How does a small helical protein hold on to a surface where greasy side chains lie among polar groups that need hydrogen-bond partners? The target, the coupling protein CheW from Actinomycetota, poses this problem with strands bearing leucine, isoleucine, asparagine and glutamine, bordered by proline-containing loops.

The target sequence is: MSNQYCTFRLGGHLFGIPVDTVKEVLREQQLTRVPLAPKEVSGLINLRGQIVITVDLRERMGLPPREPGEETTNVVVRTADDTVTSMLVDKIGDVLEPDVDRFEPPPDTVPARLRELVTKVCKLDRELMLVLDTEKAVEKEPVTA

The starting minibinder, 79 residues long, is: SPEEREALKRKRRAEFKEILEKFRAQGADLDDEAFIRAFYESVGAVEDLTPENREEIYREFDFSEKSRERFERIHRANQ

Predicted starting complex, target first:
């Protein structure tokens, strides 16, 4: 398993996921909104004939909504059950391969809502990279009655 | 009010029909599990999903047998 991380921004935080979980990255993808979906589901995208659910990670984490017109990126991931899901993020970052000694458990200074979806953090020169628990982040919430 | 609830149901069906036609025009797989689940969580969430109403929905949206089976499975799992 590679120690390479695909990084992306959400509300000023830097997140990373193992590159091996990333199927592809789609910039400027046209998202089809779904009315009355769970808040975390932004909509659907058409990926070469396959319809893929998109989870809005800002909504999932309780972050403020984006300003109208702000660009987004879809990070398409494959989970352990071979399900393909798109994650809507603010901006894609670089691929990093940090020293394994820089990883730590999430500190208490990470907001509680974010900590629920973060498995570990990586100390970079000027900030933390929060390693996202992709399985939990794209987990479906029950539809309320 | 009952009138407001019925108007909401009609609005959701109309909105999702537009979504369906958009993906159909793009050649997307309308039987895709993700699409049927989104349909269930959007249209289904405002509907009273009796057996009779589910059958009406399947006919209105021209569900294939595969899509009907997937919707029924999702519905059972949420009971």
């Amino acid at each position: 398993m590679s120690n390479q991380y695909c990084t992306f921004r959400l509300g000023g935080h830097l997140f990373g996921i193992p590159v091996d979980t990333v199927k592809e990255v789609l910039r400027e993808q046209q998202l089809t909104r779904v009315p009355l979906a769970p808040k975390e589901v932004s909509g659907l995208i058409n990926l070469r004939g396959q319809i893929v659910i998109t989870v809005d990670l800002r909504e999932r984490m309780g972050l403020p909504p984006r300003e109208p017109g702000e660009e987004t990126t879809n990070v398409v991931v494959r989970t352990a059950d071979d399900t393909v899901t798109s994650m809507l993020v603010d901006k894609i970052g670089d691929v990093l391969e940090p020293d394994v000694d820089r990883f730590e458990p999430p500190p208490d200074t990470v907001p509680a809502r974010l900590r629920e979806l973060v498995t570990k953090v990586c100390k970079l020169d000027r900030e933390l990279m929060l390693v996202l628990d992709t399985e939990k982040a794209v987990e479906k919430e029950p539809v309320t009655a | 009010s009952p009138e407001e609830r019925e108007a909401l149901k009609r609005k959701r069906r109309a909105e999702f029909k537009e979504i369906l036609e958009k993906f159909r025009a793009q050649g997307a797989d309308l039987d895709d599990e993700a699409f049927i689940r989104a349909f269930y969580e959007s249209v289904g969430a405002v509907e009273d999903l009796t057996p009779e109403n589910r059958e009406e929905i399947y006919r209105e949206f021209d569900f294939s047998e595969k899509s009907r089976e997937r919707f029924e499975r999702i519905h059972r799992a949420n009971q």

Every verdict on binding here comes from a prediction about the interface, and the structures too are computed, not measured. Each design is compared with the parent sequence, the best one so far.

What happens with threonine in place of the binder's Gln26, which hydrogen-bonds from the first helix to the target's Asn46? The design scores far below the parent sequence. No reliable bound arrangement emerges, so there are no new contacts to read. Threonine may be too short to reach the same partner.

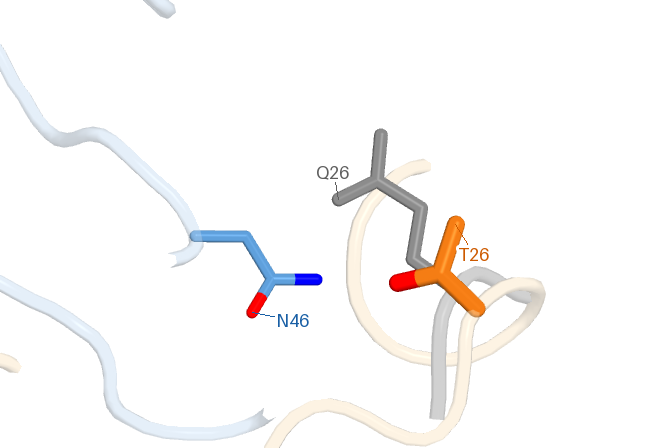
Threonine (orange) in place of Gln26 (gray), laid onto the parent's pose, with target Asn46 (blue). Each close-up shows one of several predicted models, with close polar atoms joined by dashes; the text counts only contacts that most of the models share.

Val46, in the binder's second helix, makes no steady contact with the target, so what does tyrosine in its place do? This substitution lands far below the parent, and the binder cannot be placed with confidence. The contacts offer no explanation, though a bulky ring might disturb the binder's own packing.

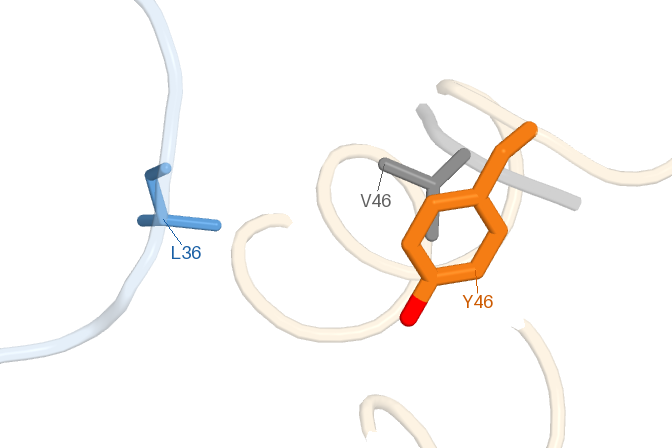
Tyrosine in place of Val46, with target Leu36.

How about asparagine in place of Gln26, keeping the amide that bonds to target Asn46 on a chain one carbon shorter? It scores far below the parent. The binding geometry is again uncertain. Taken with threonine, this suggests that polarity is not enough without glutamine's reach.

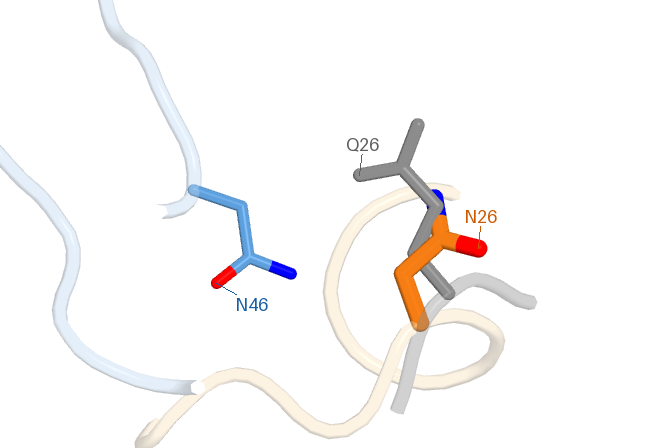
Asparagine in place of Gln26, with target Asn46.

What comes of tyrosine in place of Glu41, a second-helix residue resting against target Pro38? The design scores far above the parent, and the substitution is carried forward. The ring lies against the target's Ala37, Pro38 and Val143, probably giving these nonpolar loop residues better cover than a carboxylate can. Elsewhere, binder Ala28, Asp32 and Ala34 gain contacts with target Gly49, Gln50 and Ile51 respectively, while binder Phe16 leaves target Val34.

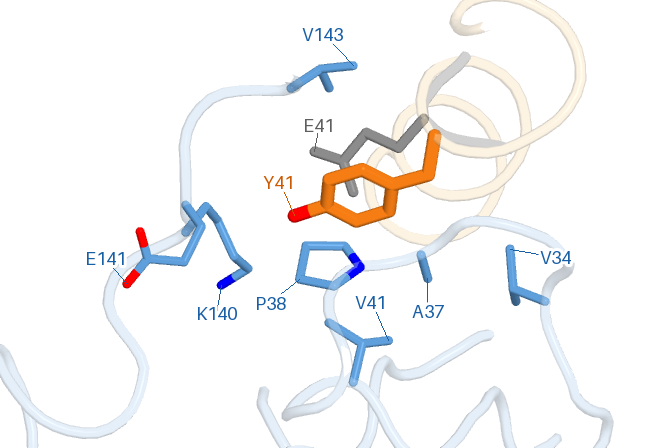
Tyrosine in place of Glu41, with target residues including Ala37, Pro38, Lys140 and Val143.

On the same helix, Phe35 leans on target Ile51; how does tryptophan fare in its place? It scores far below the parent. The larger ring touches both Leu44 and Ile51 of the target, but the binder's loop between the first two helices loses packing against target Gly49 and Gln50. The added bulk may nudge that loop out of position.

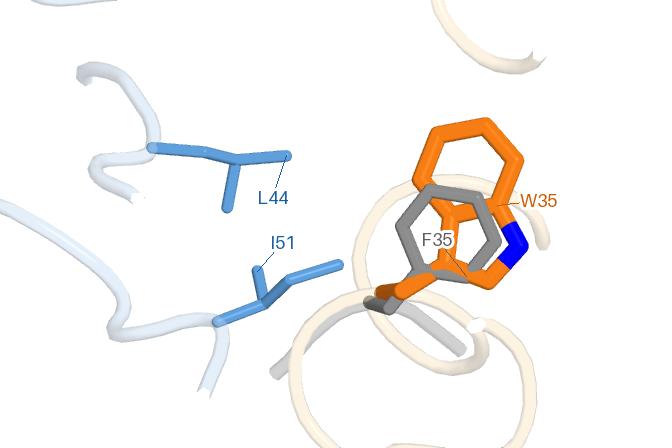
Tryptophan in place of Phe35, with target Leu44 and Ile51.

And isoleucine in place of Phe35, offering target Ile51 a smaller, branched neighbour? This design falls below the parent. Isoleucine still meets Ile51, yet the same loop contacts disappear, despite gains along the second helix. With larger and smaller replacements both costly, phenylalanine's shape seems to matter.

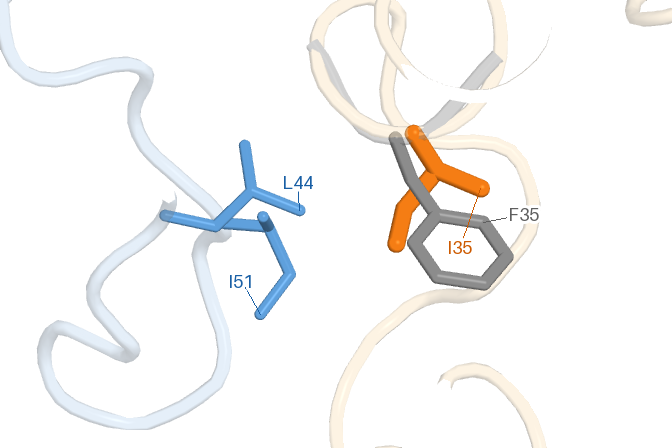
Isoleucine in place of Phe35, with target Leu44 and Ile51.

What follows from proline in place of Asp29, a loop residue whose backbone hydrogen-bonds to that of target Gly49? The result is far below the parent. Proline touches Gly49, but the hydrogen bond is gone. Proline has no backbone NH and restricts the chain's turning, and either property could be responsible.

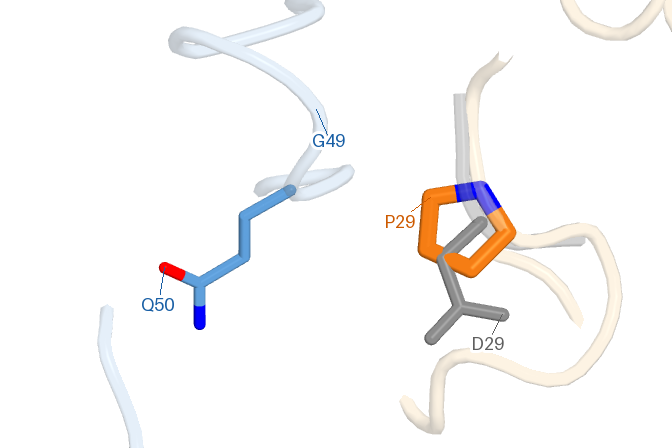
Proline in place of Asp29, with target Gly49 and Gln50.

Ser42, in the second helix, touches target Pro35 and hydrogen-bonds to its backbone; what does threonine in its place bring? The design scores above the parent and becomes the new parent sequence. Both interactions persist, and binder Tyr41 now also reaches target Val34. The extra methyl group may help settle this helix against the target's loop.

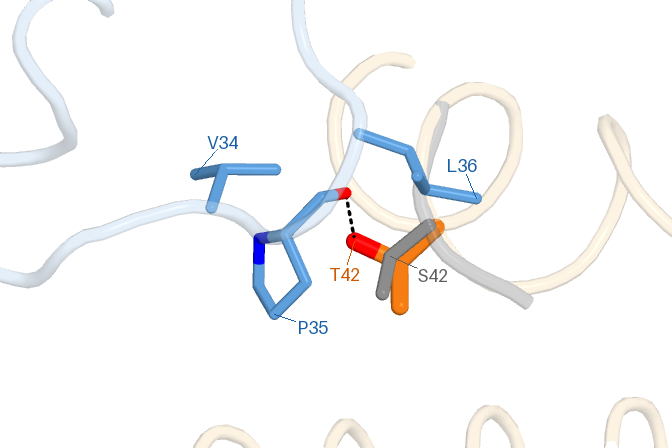
Threonine in place of Ser42, with target Val34, Pro35 and Leu36.

What about methionine in place of Phe23, whose ring extends from the first helix over target Thr32, Leu44, Asn46 and Ile51? That puts the design far below the parent. Methionine keeps these contacts except the one with Asn46, and binder Gln26 now bonds to Asn46 through backbone instead. A broad, rigid ring probably organises this patch better than a flexible chain.

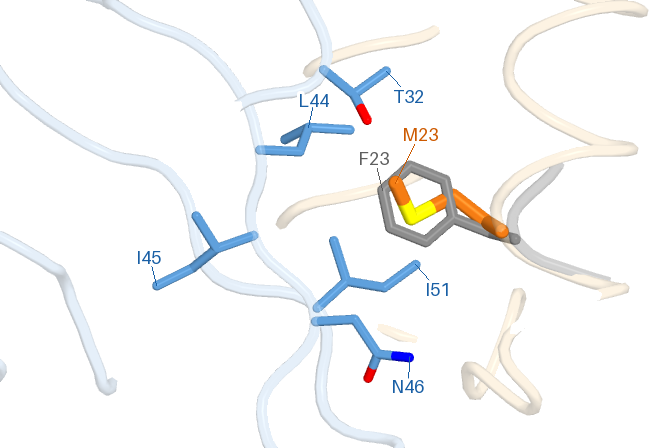
Methionine in place of Phe23, with target Thr32, Leu44, Ile45, Asn46 and Ile51.

The binder's loop residue Asp32 touches target Gln50 and Ile51 and bonds to the latter's backbone, so how does asparagine do in its place? It scores about level with the parent, and aspartate stays. Asparagine gives up Gln50 but retains both interactions with Ile51, suggesting that the negative charge is dispensable.

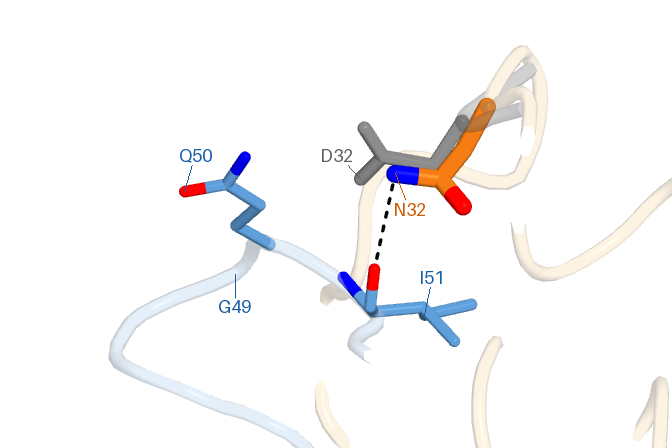
Asparagine in place of Asp32, with target Gly49, Gln50 and Ile51.

With Thr42 now in the binder, what does isoleucine do in place of Phe35, the ring against target Ile51? This time it scores far below the parent. The binder shifts, isoleucine has no lasting target contact, and binder Lys22 loses its hydrogen bond to target Thr32. New contacts form elsewhere, but the ring seems to help set the binder's overall seating.

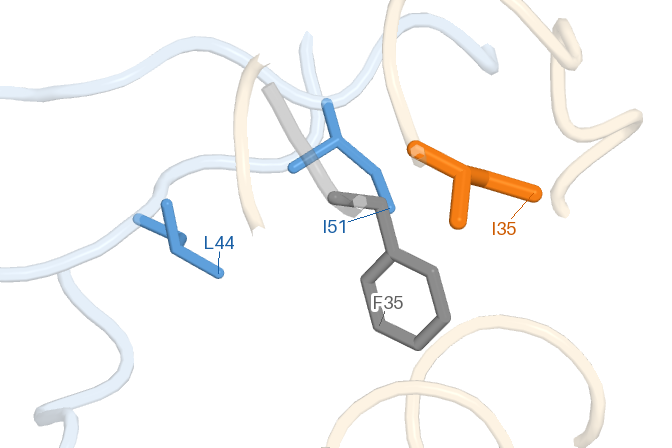
Isoleucine in place of Phe35 in the Thr42 binder, with target Leu44 and Ile51.

What is the effect of phenylalanine in place of Leu30, a loop residue that only grazes target Ile51? The design drops far below the parent. The ring finds no stable partner on the target, and binder Ala38 and Tyr40 lose touch with target Leu44 and Val143 respectively. Accommodating it may displace the second helix.

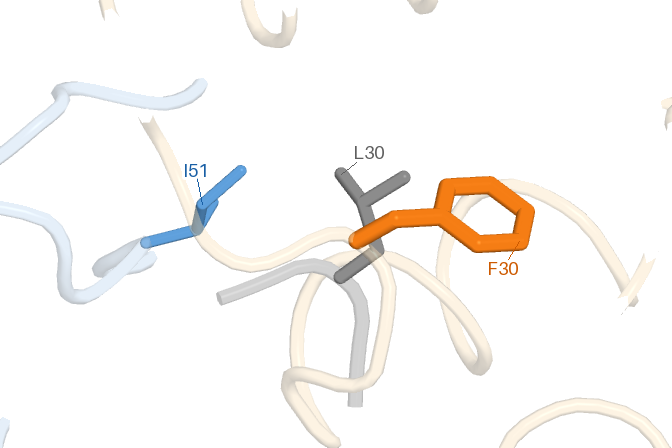
Phenylalanine in place of Leu30, with target Ile51.

And leucine in place of Ala45, which brushes target Leu36, Val143 and Thr144 from the second helix? The two designs score about the same, so alanine remains. Leucine does settle against Val143, but this contact, perhaps too exposed to water, appears to add little.

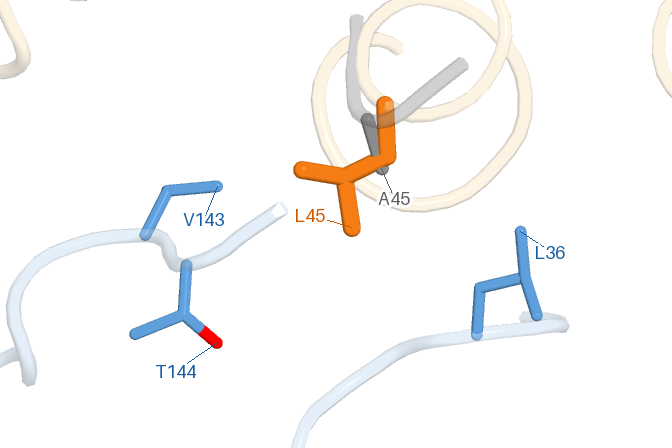
Leucine in place of Ala45, with target Leu36, Val143 and Thr144.

How does the binder's loop respond to glutamate in place of Ala28, which nestles against target Gly49 and Ile51? The design scores far below the parent. No dependable complex is predicted. A long, charged side chain probably fits poorly where a methyl group sits close to nonpolar surface.

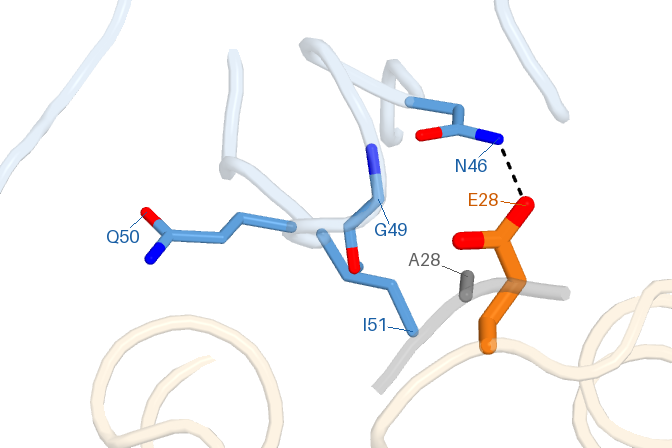
Glutamate in place of Ala28, with target Asn46, Gly49, Gln50 and Ile51.

What happens with glutamate in place of Tyr41, now touching target Val34, Ala37, Pro38 and Val143? The reversal scores far below the parent. Glutamate forms a salt bridge with target Lys140, but the ring's contacts vanish and the binder's loop loses some packing. The ion pair apparently cannot make up for the uncovered nonpolar surface.

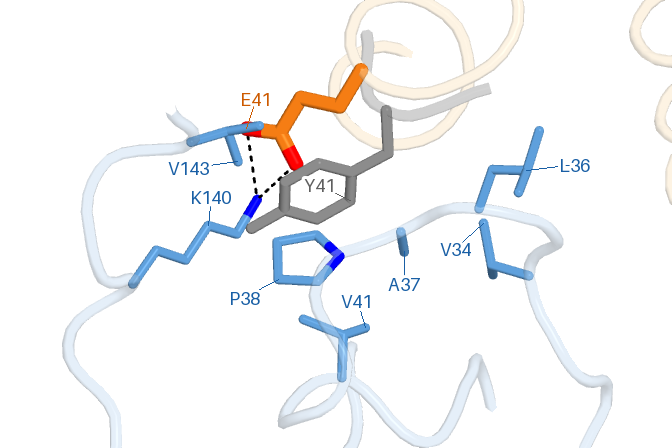
Glutamate in place of Tyr41, with target residues including Val34, Ala37, Pro38, Lys140 and Val143.

What of valine in place of Asp32, the loop residue that meets target Gln50 and Ile51 and bonds to Ile51's backbone? It comes out far below the parent. Valine hardly reaches Ile51, and its side chain cannot hydrogen-bond. Since asparagine is tolerated, the missing bond is a likely cause, although valine's branching may also strain the loop.

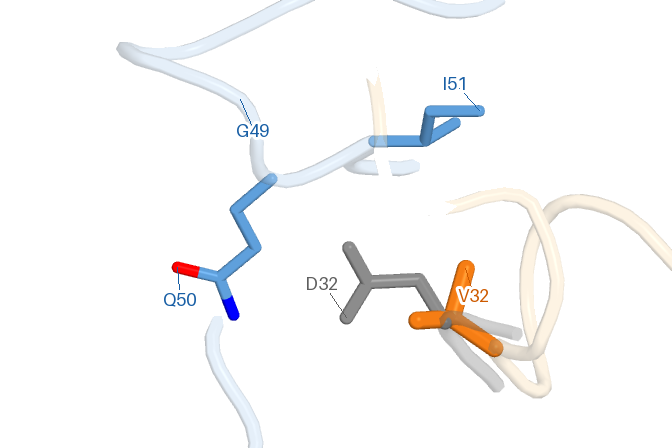
Valine in place of Asp32, with target Gly49, Gln50 and Ile51.

The best design overall carries tyrosine in place of Glu41 and threonine in place of Ser42. It scores far above the starting sequence, and its interface is predicted with confidence.

Its sequence is: SPEEREALKRKRRAEFKEILEKFRAQGADLDDEAFIRAFYYTVGAVEDLTPENREEIYREFDFSEKSRERFERIHRANQ

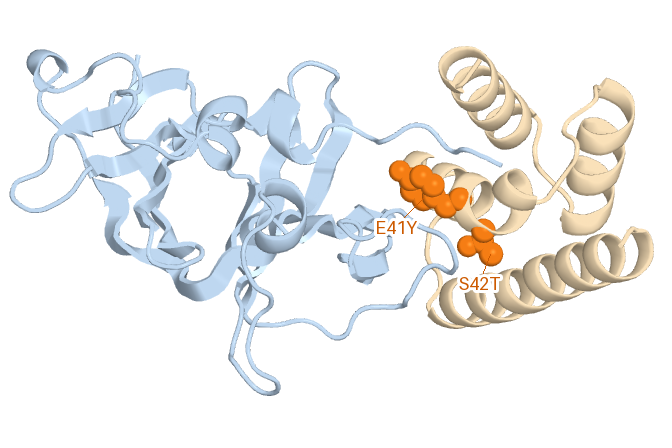
The final complex, with the target pale blue, the binder pale orange, and binder Tyr41 and Thr42 as orange spheres.

So what does this target want from a binder? Against its loops, the predictions favor tyrosine at binder position 41 to cover the nonpolar patch around target Pro38, and threonine at 42 to bond to the backbone of target Pro35. Over its strands, they favor phenylalanine at binder positions 23 and 35, with glutamine at 26 to reach target Asn46. In the binder's loop, they favor a small alanine at 28, a backbone able to hydrogen-bond at 29, and aspartate or asparagine at 32 to meet the backbone of target Ile51.

The predictions argue against shortening binder residue 26, reshaping either phenylalanine, or introducing glutamate at 28 or 41, proline at 29 or valine at 32. Nor do they reward bulk for its own sake: aromatic rings at binder positions 30 and 46 are costly, and leucine at 45 adds contact without improving predicted binding.